Stepwise mutation of an antibody Fv against a Romboutsia OmpA-like domain

The starting design is an antibody Fv whose heavy and light chains close around a loop of an OmpA-like domain-containing protein from Romboutsia, with the light chain also reaching a nearby helix. All structures here are modeled, so every effect on binding is a prediction and not a measurement.

Target sequence: MGKIINQSIASDSYIRIEGHTDSVPMKGYFYKSNWDLSVMRASNVAQILINQAGIKGDKVSATGYGEFRPKADNSTDKGKSLNRRVDILIMNSKFNEVENNKK

Starting design: VH: EVQLVESGGGLVQPGGSLRLSCAASGFTFSSGWTHWVRQAPGKGLEWVASIDLDDGDTYYADSVKGRFTISADTSKNTAYLQMNSLRAEDTAVYYCARNTYGTGMYWGQGTLVTVSS VL: DIQMTQSPSSLSASVGDRVTITCRASQRSRFDDELAWYQQKPGKAPKLLIYSVSILQSGVPSRFSGSRSGTDFTLTISSLQPEDFATYYCQQPQSGGGSTFGQGTKVEIK

Computed backbone of the complex, before any changes:
Amino acid sequence: MGKIINQSIASDSYIRIEGHTDSVPMKGYFYKSNWDLSVMRASNVAQILINQAGIKGDKVSATGYGEFRPKADNSTDKGKSLNRRVDILIMNSKFNEVENNKK
Amino acid sequence: EVQLVESGGGLVQPGGSLRLSCAASGFTFSSGWTHWVRQAPGKGLEWVASIDLDDGDTYYADSVKGRFTISADTSKNTAYLQMNSLRAEDTAVYYCARNTYGTGMYWGQGTLVTVSS
Amino acid sequence: DIQMTQSPSSLSASVGDRVTITCRASQRSRFDDELAWYQQKPGKAPKLLIYSVSILQSGVPSRFSGSRSGTDFTLTISSLQPEDFATYYCQQPQSGGGSTFGQGTKVEIK
């Protein structure tokens, strides 16, 4: 994963990592909500990319969306499985400028 | 410092009952989970029961269902395990473990339950 | 229910060795991100080492690390110390609200 991303990244590209859950309420011991879970999933992938794949930390952001950005039908087991995911987006320098200038 | 202290263990005959307590100090557990985990002599850890403090839902291992009841009194910062119809295979050290979200898990020292004629 | 199978059941190692313990889940679940590792010494309560697969509990030395690949969860001790001789357990919540422990891995001095 990280080696392919390194080979694909232009020098000005920015990586956004987006965490998602299915619609089943989180009932884990360490995570109270699907928001918390989605953020942690994105953070874990970001740390792997930085620490193990050599991606520079100033090129990476991590975001959670909870259950609210489904890509499949949450009423089926297959759909829920597809929604339990992390998406990795490679963004061009225009998006990088917007992100860096936000205050 | 967070401390959990179990009490109520002892020697009991088969068919008897015991009530275990888990009192917390140094932190007030008003959300998160409380668990009972047991360890028979020379054996591994076995999950027994859990309560979700946020909604009061309770969960039990198949081996204790119908015989054991977990409960909590958040105003006393204490959880309980009522154990009925005890059997020899229930003999173990019983640990209380408690957590809240975004933190680790805290364990008590354990209390020994011996079920023997 | 998800079964958690630890391997090896026991191992002997010397101070300074790299030690790896694996916990295999019988299937993937929504609780993959909730896996925890515990250390237990004889006569003592278990102690949390790692939660959420890879996050060290406060006060746990950095020689401990955790990871996941598919259904395999790994605890690694990069350089074994005298105080690390203990039994190690993995643990994960279940869909029915319960929990499952692995059967344990005893790490002994060689």

Numbering is sequential along each chain and follows no antibody scheme. Heavy Asp52, Asp55 and Asp57 form salt bridges with target Lys27. Heavy Trp33, His35 and Tyr101 join light Pro93 and Ser99 around target Tyr29. Light Glu34 hydrogen-bonds to the backbone of the target loop, and light Asp33 pairs with target Arg41 on the helix. Each step mutates the running best, initially this design, and is judged against it.

The first step combines glycine in place of heavy Ser50 with serine in place of heavy Asp55, and is expected to hurt binding. Within CDR-H2, Ser50 grazes target Tyr29, while Asp55 pairs with target Lys27. The variant has no reliably modeled pose. Removing negative charge beside the lysine is a plausible cost, but the two mutations cannot be separated, and neither is kept.

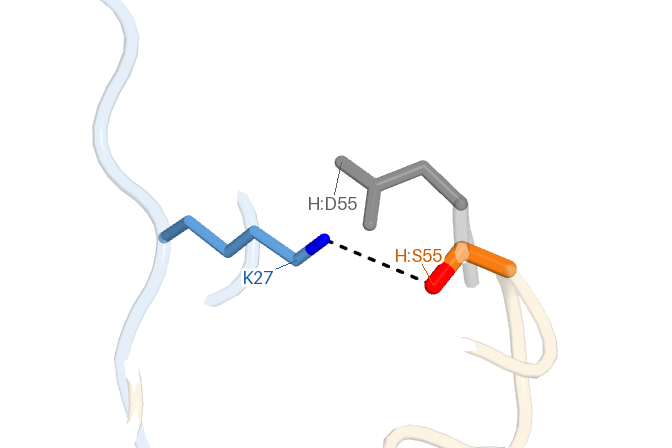
Serine in place of heavy Asp55 near target Lys27, with the old side chain gray, the new one orange and the target blue. Only one of the repeated predictions is pictured each time, with dashes for its possible hydrogen bonds; only those that persist from model to model count as bonds in the text.

Tyrosine in place of light Phe31, together with phenylalanine in place of light Leu35, is predicted to stabilize the complex. Both lie in CDR-L1. Where Phe31 rests only on target Gly28, the tyrosine spreads over target Met26, Lys27 and Gly28 and hydrogen-bonds to the Lys27 backbone. Light position 35 has no consistent target contact with either side chain. The new bond is an appealing explanation, although this step cannot divide the credit. Both mutations enter the running best.

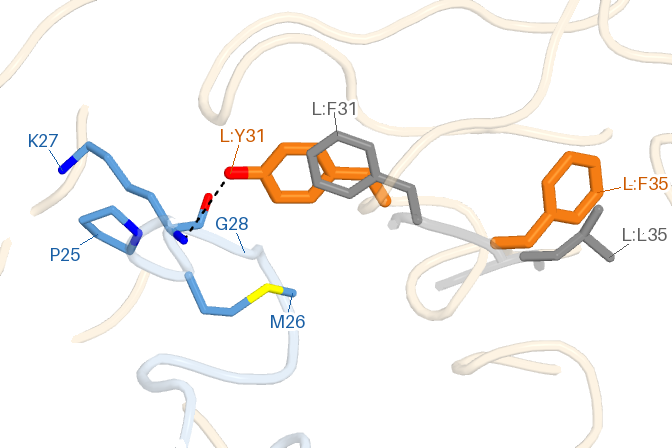
Tyrosine in place of light Phe31 and phenylalanine in place of light Leu35, with target Pro25 through Gly28.

With methionine in place of light Glu34, the design is less likely to bind, by the model. This CDR-L1 glutamate lies along the loop and hydrogen-bonds to the backbone of target Tyr29, Phe30 and Tyr31. A carboxylate can gather successive backbone NH groups as methionine cannot, which probably explains why the variant finds no dependable pose. Glutamate stays.

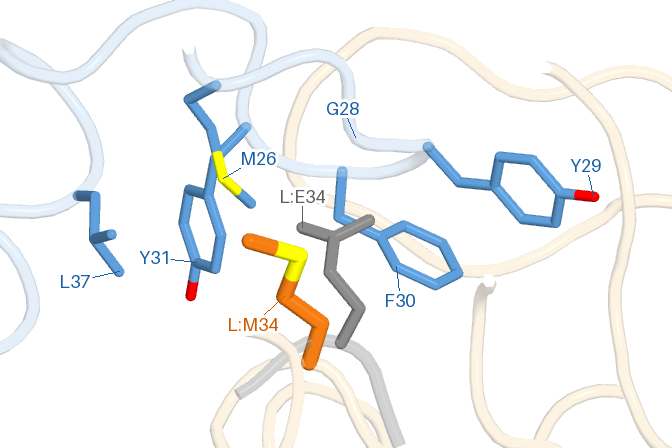
Methionine in place of light Glu34, laid onto the earlier pose beside target Met26 and Gly28 through Tyr31.

Valine in place of light Ser99 is predicted to destabilize the complex and is dropped. The serine, in CDR-L3, sits against target Tyr29, whereas the variant cannot be placed with confidence. A branched, nonpolar side chain may crowd the tyrosine or deprive it of a polar neighbor.

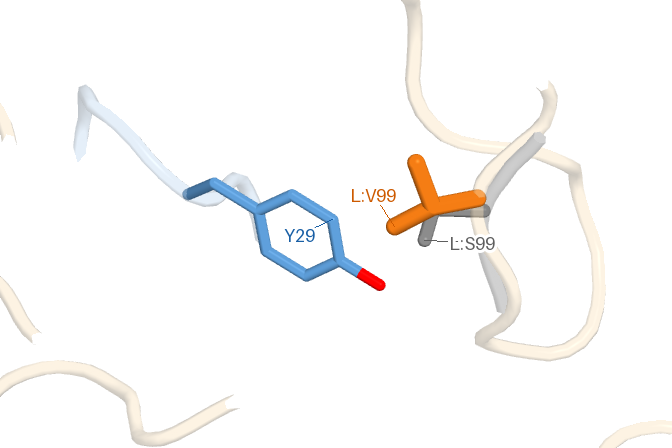
Valine in place of light Ser99, beside target Tyr29.

Next come serine in place of light Arg30 and leucine in place of light Tyr31, which together leave predicted binding about the same. The arginine forms a salt bridge with target Asp22 and hydrogen-bonds to target Asn34 and the backbone of target Val24 and Pro25, while serine only skims this region. Leucine keeps the contact with target Met26 but gives up Lys27 and Gly28. These losses do not explain the level outcome. The pair is not adopted.

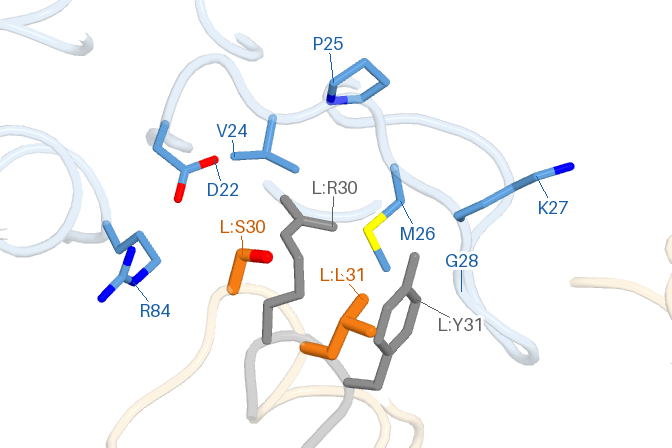
Serine in place of light Arg30 and leucine in place of light Tyr31, with target Asp22, Val24 through Gly28, and Arg84.

Restoring phenylalanine in place of light Tyr31 is expected to make little difference. The ring now touches only target Met26 and has no hydroxyl to bond with the target Lys27 backbone. That bond alone therefore seems insufficient to explain the gain in the second step, and light Phe35 may contribute indirectly. The running best retains tyrosine.

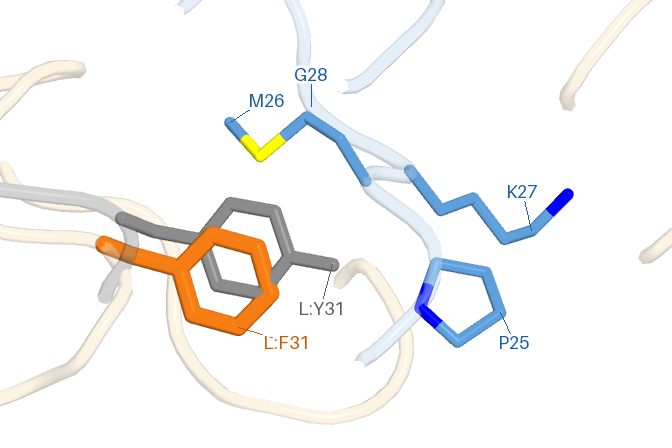
Phenylalanine in place of light Tyr31, alongside target Pro25 through Gly28.

Methionine in place of heavy Trp33 is expected to hurt. This CDR-H1 tryptophan covers target Lys27, Gly28 and Tyr29 and hydrogen-bonds to the Gly28 backbone. With methionine, no convincing complex emerges. The site appears to favor the broad, flat indole and its NH donor, neither of which a flexible thioether supplies, and tryptophan remains.

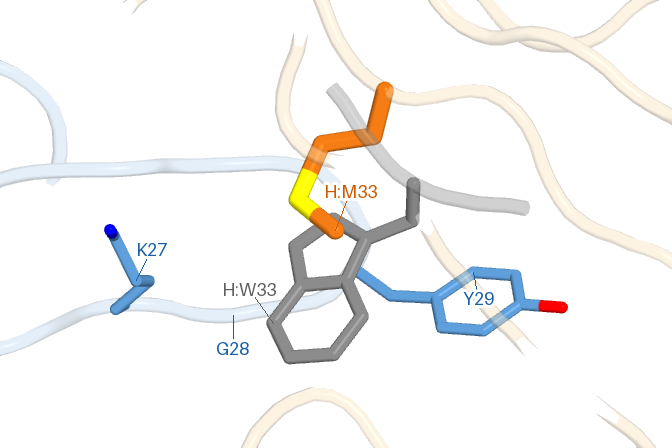
Methionine in place of heavy Trp33, with target Lys27, Gly28 and Tyr29.

A variant with tryptophan in place of light Glu34 and tyrosine in place of light Pro93 is less likely to bind, by the model. The glutamate holds the target loop's backbone, and the CDR-L3 proline leans on target Tyr29. How the variant sits is uncertain. Given the earlier methionine result at light position 34, losing the carboxylate could suffice, so the effect of the tyrosine is unknown. Both mutations are discarded.

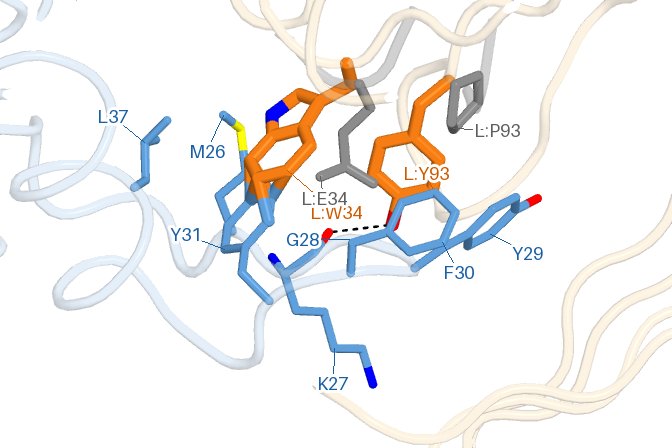
Tryptophan in place of light Glu34 and tyrosine in place of light Pro93, with target Met26 through Tyr31 and Leu37.

Predicted binding holds steady with alanine in place of light Ser52. The CDR-L2 serine both touches and hydrogen-bonds to target Tyr31, and alanine preserves the packing alone. The bond seems to be worth little, perhaps because water can satisfy the same groups. The running best is unchanged.

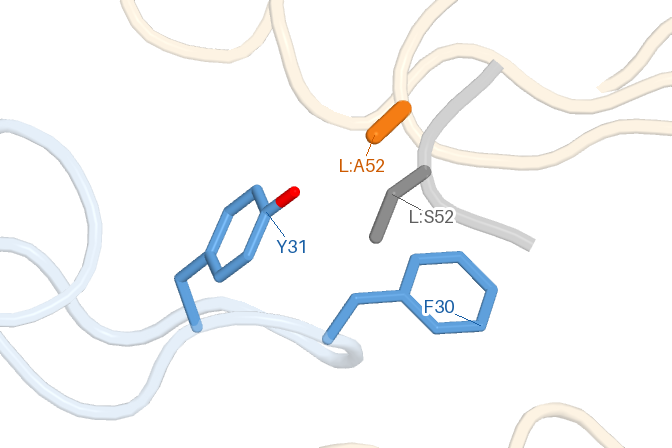
Alanine in place of light Ser52, near target Phe30 and Tyr31.

Tryptophan in place of heavy Ser50 is predicted to destabilize the complex. Serine scarcely reaches target Tyr29, whereas the indole presses on both target Gly28 and Tyr29, and some new light chain packing appears. However, heavy Asp52 and Asp57 no longer pack against target Lys27, and heavy Asn99 loses its hydrogen bond to the target Tyr29 backbone. The added bulk probably shifts the loop away from established partners. Serine is retained.

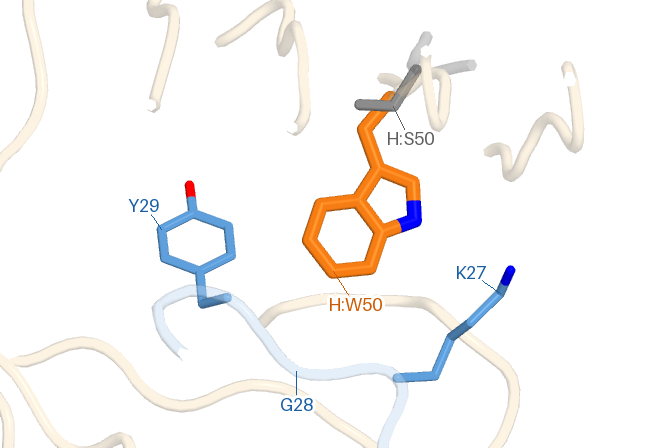
Tryptophan in place of heavy Ser50, with target Lys27, Gly28 and Tyr29.

Serine in place of light Arg30, now on its own, is expected to help. The arginine's salt bridge and wider network give way to a hydrogen bond with target Asp22, while packing on target Val24 persists. Neighboring light Tyr31 gains a hydrogen bond to the target Pro25 backbone. The smaller residue may let CDR-L1 settle more favorably, even though light Arg28 comes near the similarly charged target Arg84. This variant becomes the running best.

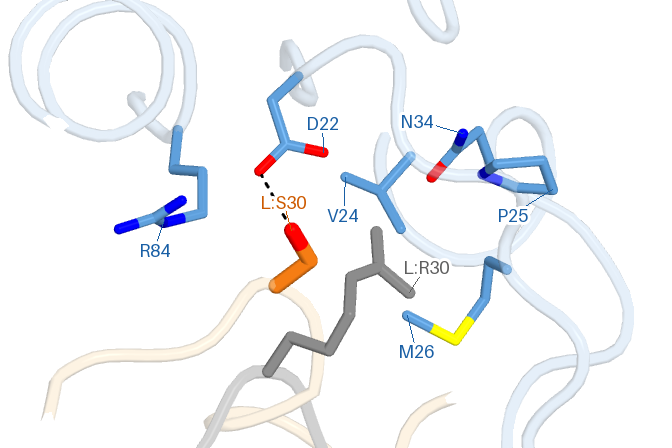
Serine in place of light Arg30, with target Asp22, Val24, Pro25, Met26, Asn34 and Arg84.

Putting threonine in place of light Gly98 makes binding less likely, by the model. Either residue only brushes target Tyr29 from CDR-L3. Elsewhere, new backbone hydrogen bonds form with the target, but heavy Trp33 loses its packing on target Gly28 and light Tyr31 its bond to the target Lys27 backbone. Glycine may permit a loop shape that a branched residue disfavors, and it is kept.

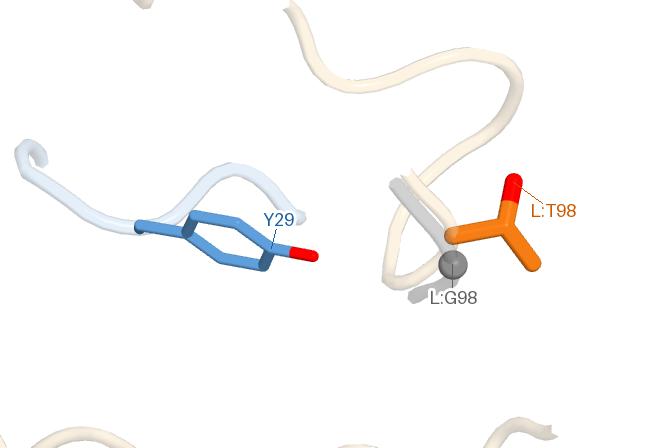
Threonine in place of light Gly98, near target Tyr29.

Threonine in place of light Ser29 is predicted to be neutral and is not carried forward. Both side chains make only glancing contact with target Arg84, and the rest of the interface is undisturbed. The extra methyl group apparently has little to engage at this edge of CDR-L1.

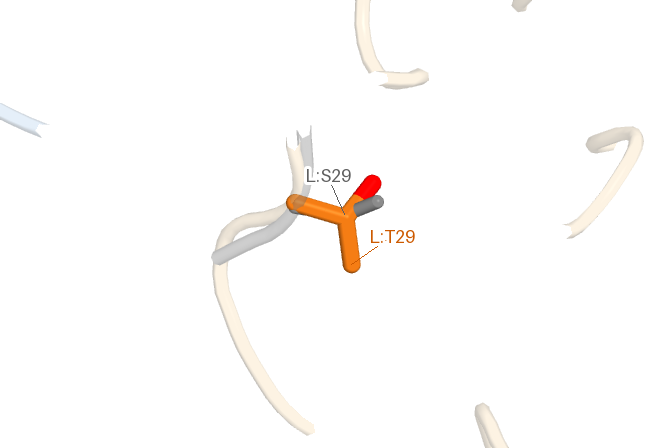
Threonine in place of light Ser29, with no target residue close enough to draw.

Valine in place of light Pro93 is predicted to stabilize the complex, and it joins the running best. Like proline, it rests against target Tyr29, and the only other change is that light Ile55 loses contact with target Met40. The contacts thus do not account for the gain. Valine may fit the aromatic ring more closely, or release a backbone constraint imposed by proline.

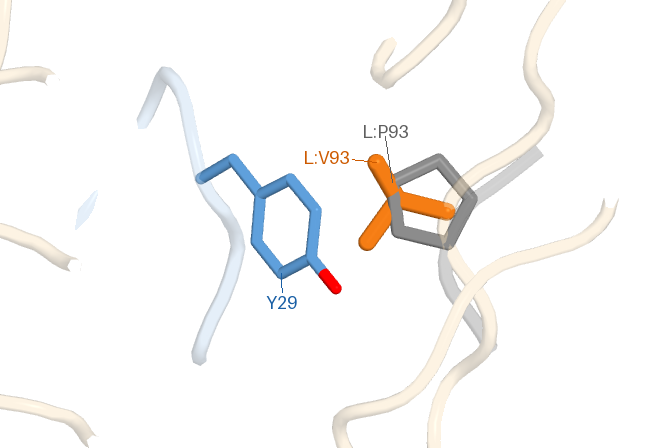
Valine in place of light Pro93, beside target Tyr29.

Leucine in place of light Tyr31, as a single mutation, is expected to hurt. Tyrosine lies against target Met26 and Lys27 and hydrogen-bonds to the backbone of target Pro25 and Lys27, while leucine retains only the Met26 contact. Since phenylalanine is tolerated in an earlier background, the aromatic ring may matter more than the hydroxyl. The result also suggests that, in the fifth step, leucine cancels the benefit of light Ser30. Tyrosine stays.

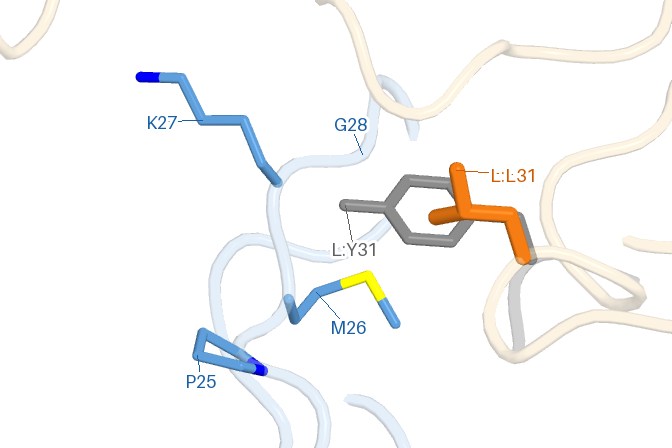
Leucine in place of light Tyr31, alongside target Pro25 through Gly28.

Asparagine in place of heavy Ser50, paired with glutamine in place of light Ser29, leaves the design about as likely to bind, by the model. In the running best, heavy Ser50 now hydrogen-bonds to target Tyr29, and asparagine does likewise. The glutamine, like the serine it replaces, hardly meets target Arg84. Nearby contacts rearrange, with light Ser99 gaining a hydrogen bond to target Tyr29 and light Tyr31 losing its bond to target Pro25. Neither mutation is adopted.

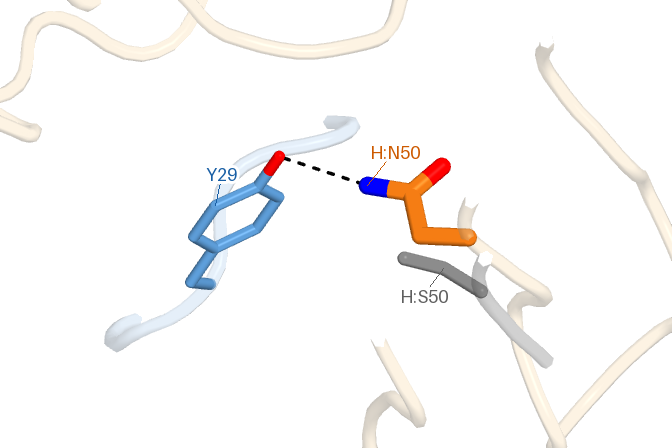
Asparagine in place of heavy Ser50, beside target Tyr29.

Glycine in place of light Ser29 is expected neither to help nor to hurt. Contact with target Arg84 remains marginal, and light Arg28 is no longer close to that like charge. Neither the serine side chain nor this repulsion appears to matter much, and the running best stands.

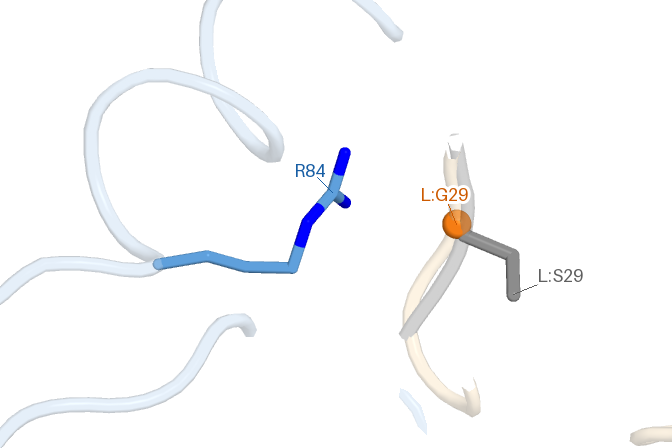
Glycine in place of light Ser29, near target Arg84.

With isoleucine in place of heavy Thr100, the predicted stability of the complex is essentially unchanged. The CDR-H3 threonine lies at the fringe of target Tyr29, and isoleucine makes no persistent target contact, so its added hydrophobic surface probably goes unused. The mutation is set aside.

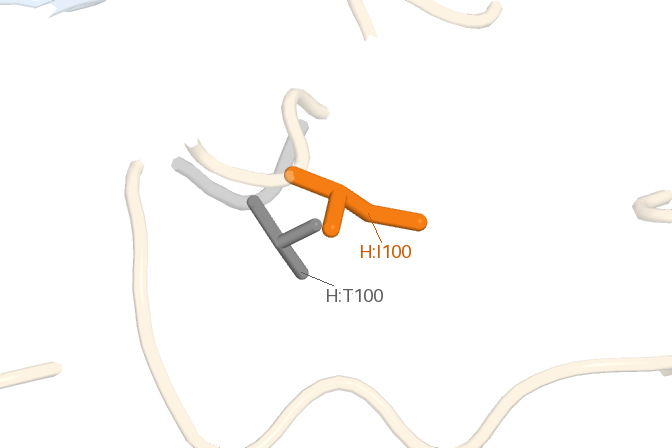
Isoleucine in place of heavy Thr100, with no target residue near enough to show.

The best design overall carries serine in place of light Arg30, tyrosine in place of light Phe31, phenylalanine in place of light Leu35 and valine in place of light Pro93, with the heavy chain unchanged. By the model, it is far more likely to bind than the starting design, and its interface is predicted with confidence.

Final design: VH: EVQLVESGGGLVQPGGSLRLSCAASGFTFSSGWTHWVRQAPGKGLEWVASIDLDDGDTYYADSVKGRFTISADTSKNTAYLQMNSLRAEDTAVYYCARNTYGTGMYWGQGTLVTVSS VL: DIQMTQSPSSLSASVGDRVTITCRASQRSSYDDEFAWYQQKPGKAPKLLIYSVSILQSGVPSRFSGSRSGTDFTLTISSLQPEDFATYYCQQVQSGGGSTFGQGTKVEIK

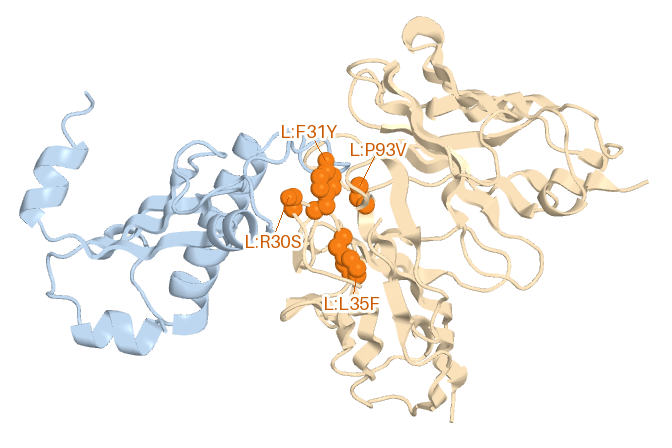
The whole final complex, with the target pale blue, the binder pale orange and side chains that differ from the start as orange spheres.

The predictions favor a binder that grips both the backbone and the side chains of the target loop from Pro25 to Tyr31. The backbone is best served by a carboxylate at light position 34, tryptophan at heavy 33 and an aromatic ring at light 31, with heavy Asn99 adding a hydrogen bond. Target Lys27 sits among heavy Asp52, Asp55 and Asp57. Around target Tyr29, the model prefers compact residues: valine at light 93, glycine at light 98, serine at light 99 and a small polar side chain at heavy 50. Near target Asp22, it favors serine over arginine at light 30. Heavy Tyr101, light Tyr51 and light Asp33 also contact the target but are untested, and light Phe35 may help from outside the interface.

Light positions 29 and 52 and heavy position 100 tolerate the mutations tried without predicted gain. The predictions argue against trading the loop's backbone partners for methionine or leucine, against enlarging heavy Ser50 to tryptophan or branching light Gly98 and Ser99, and, less certainly, against thinning the negative charge around target Lys27.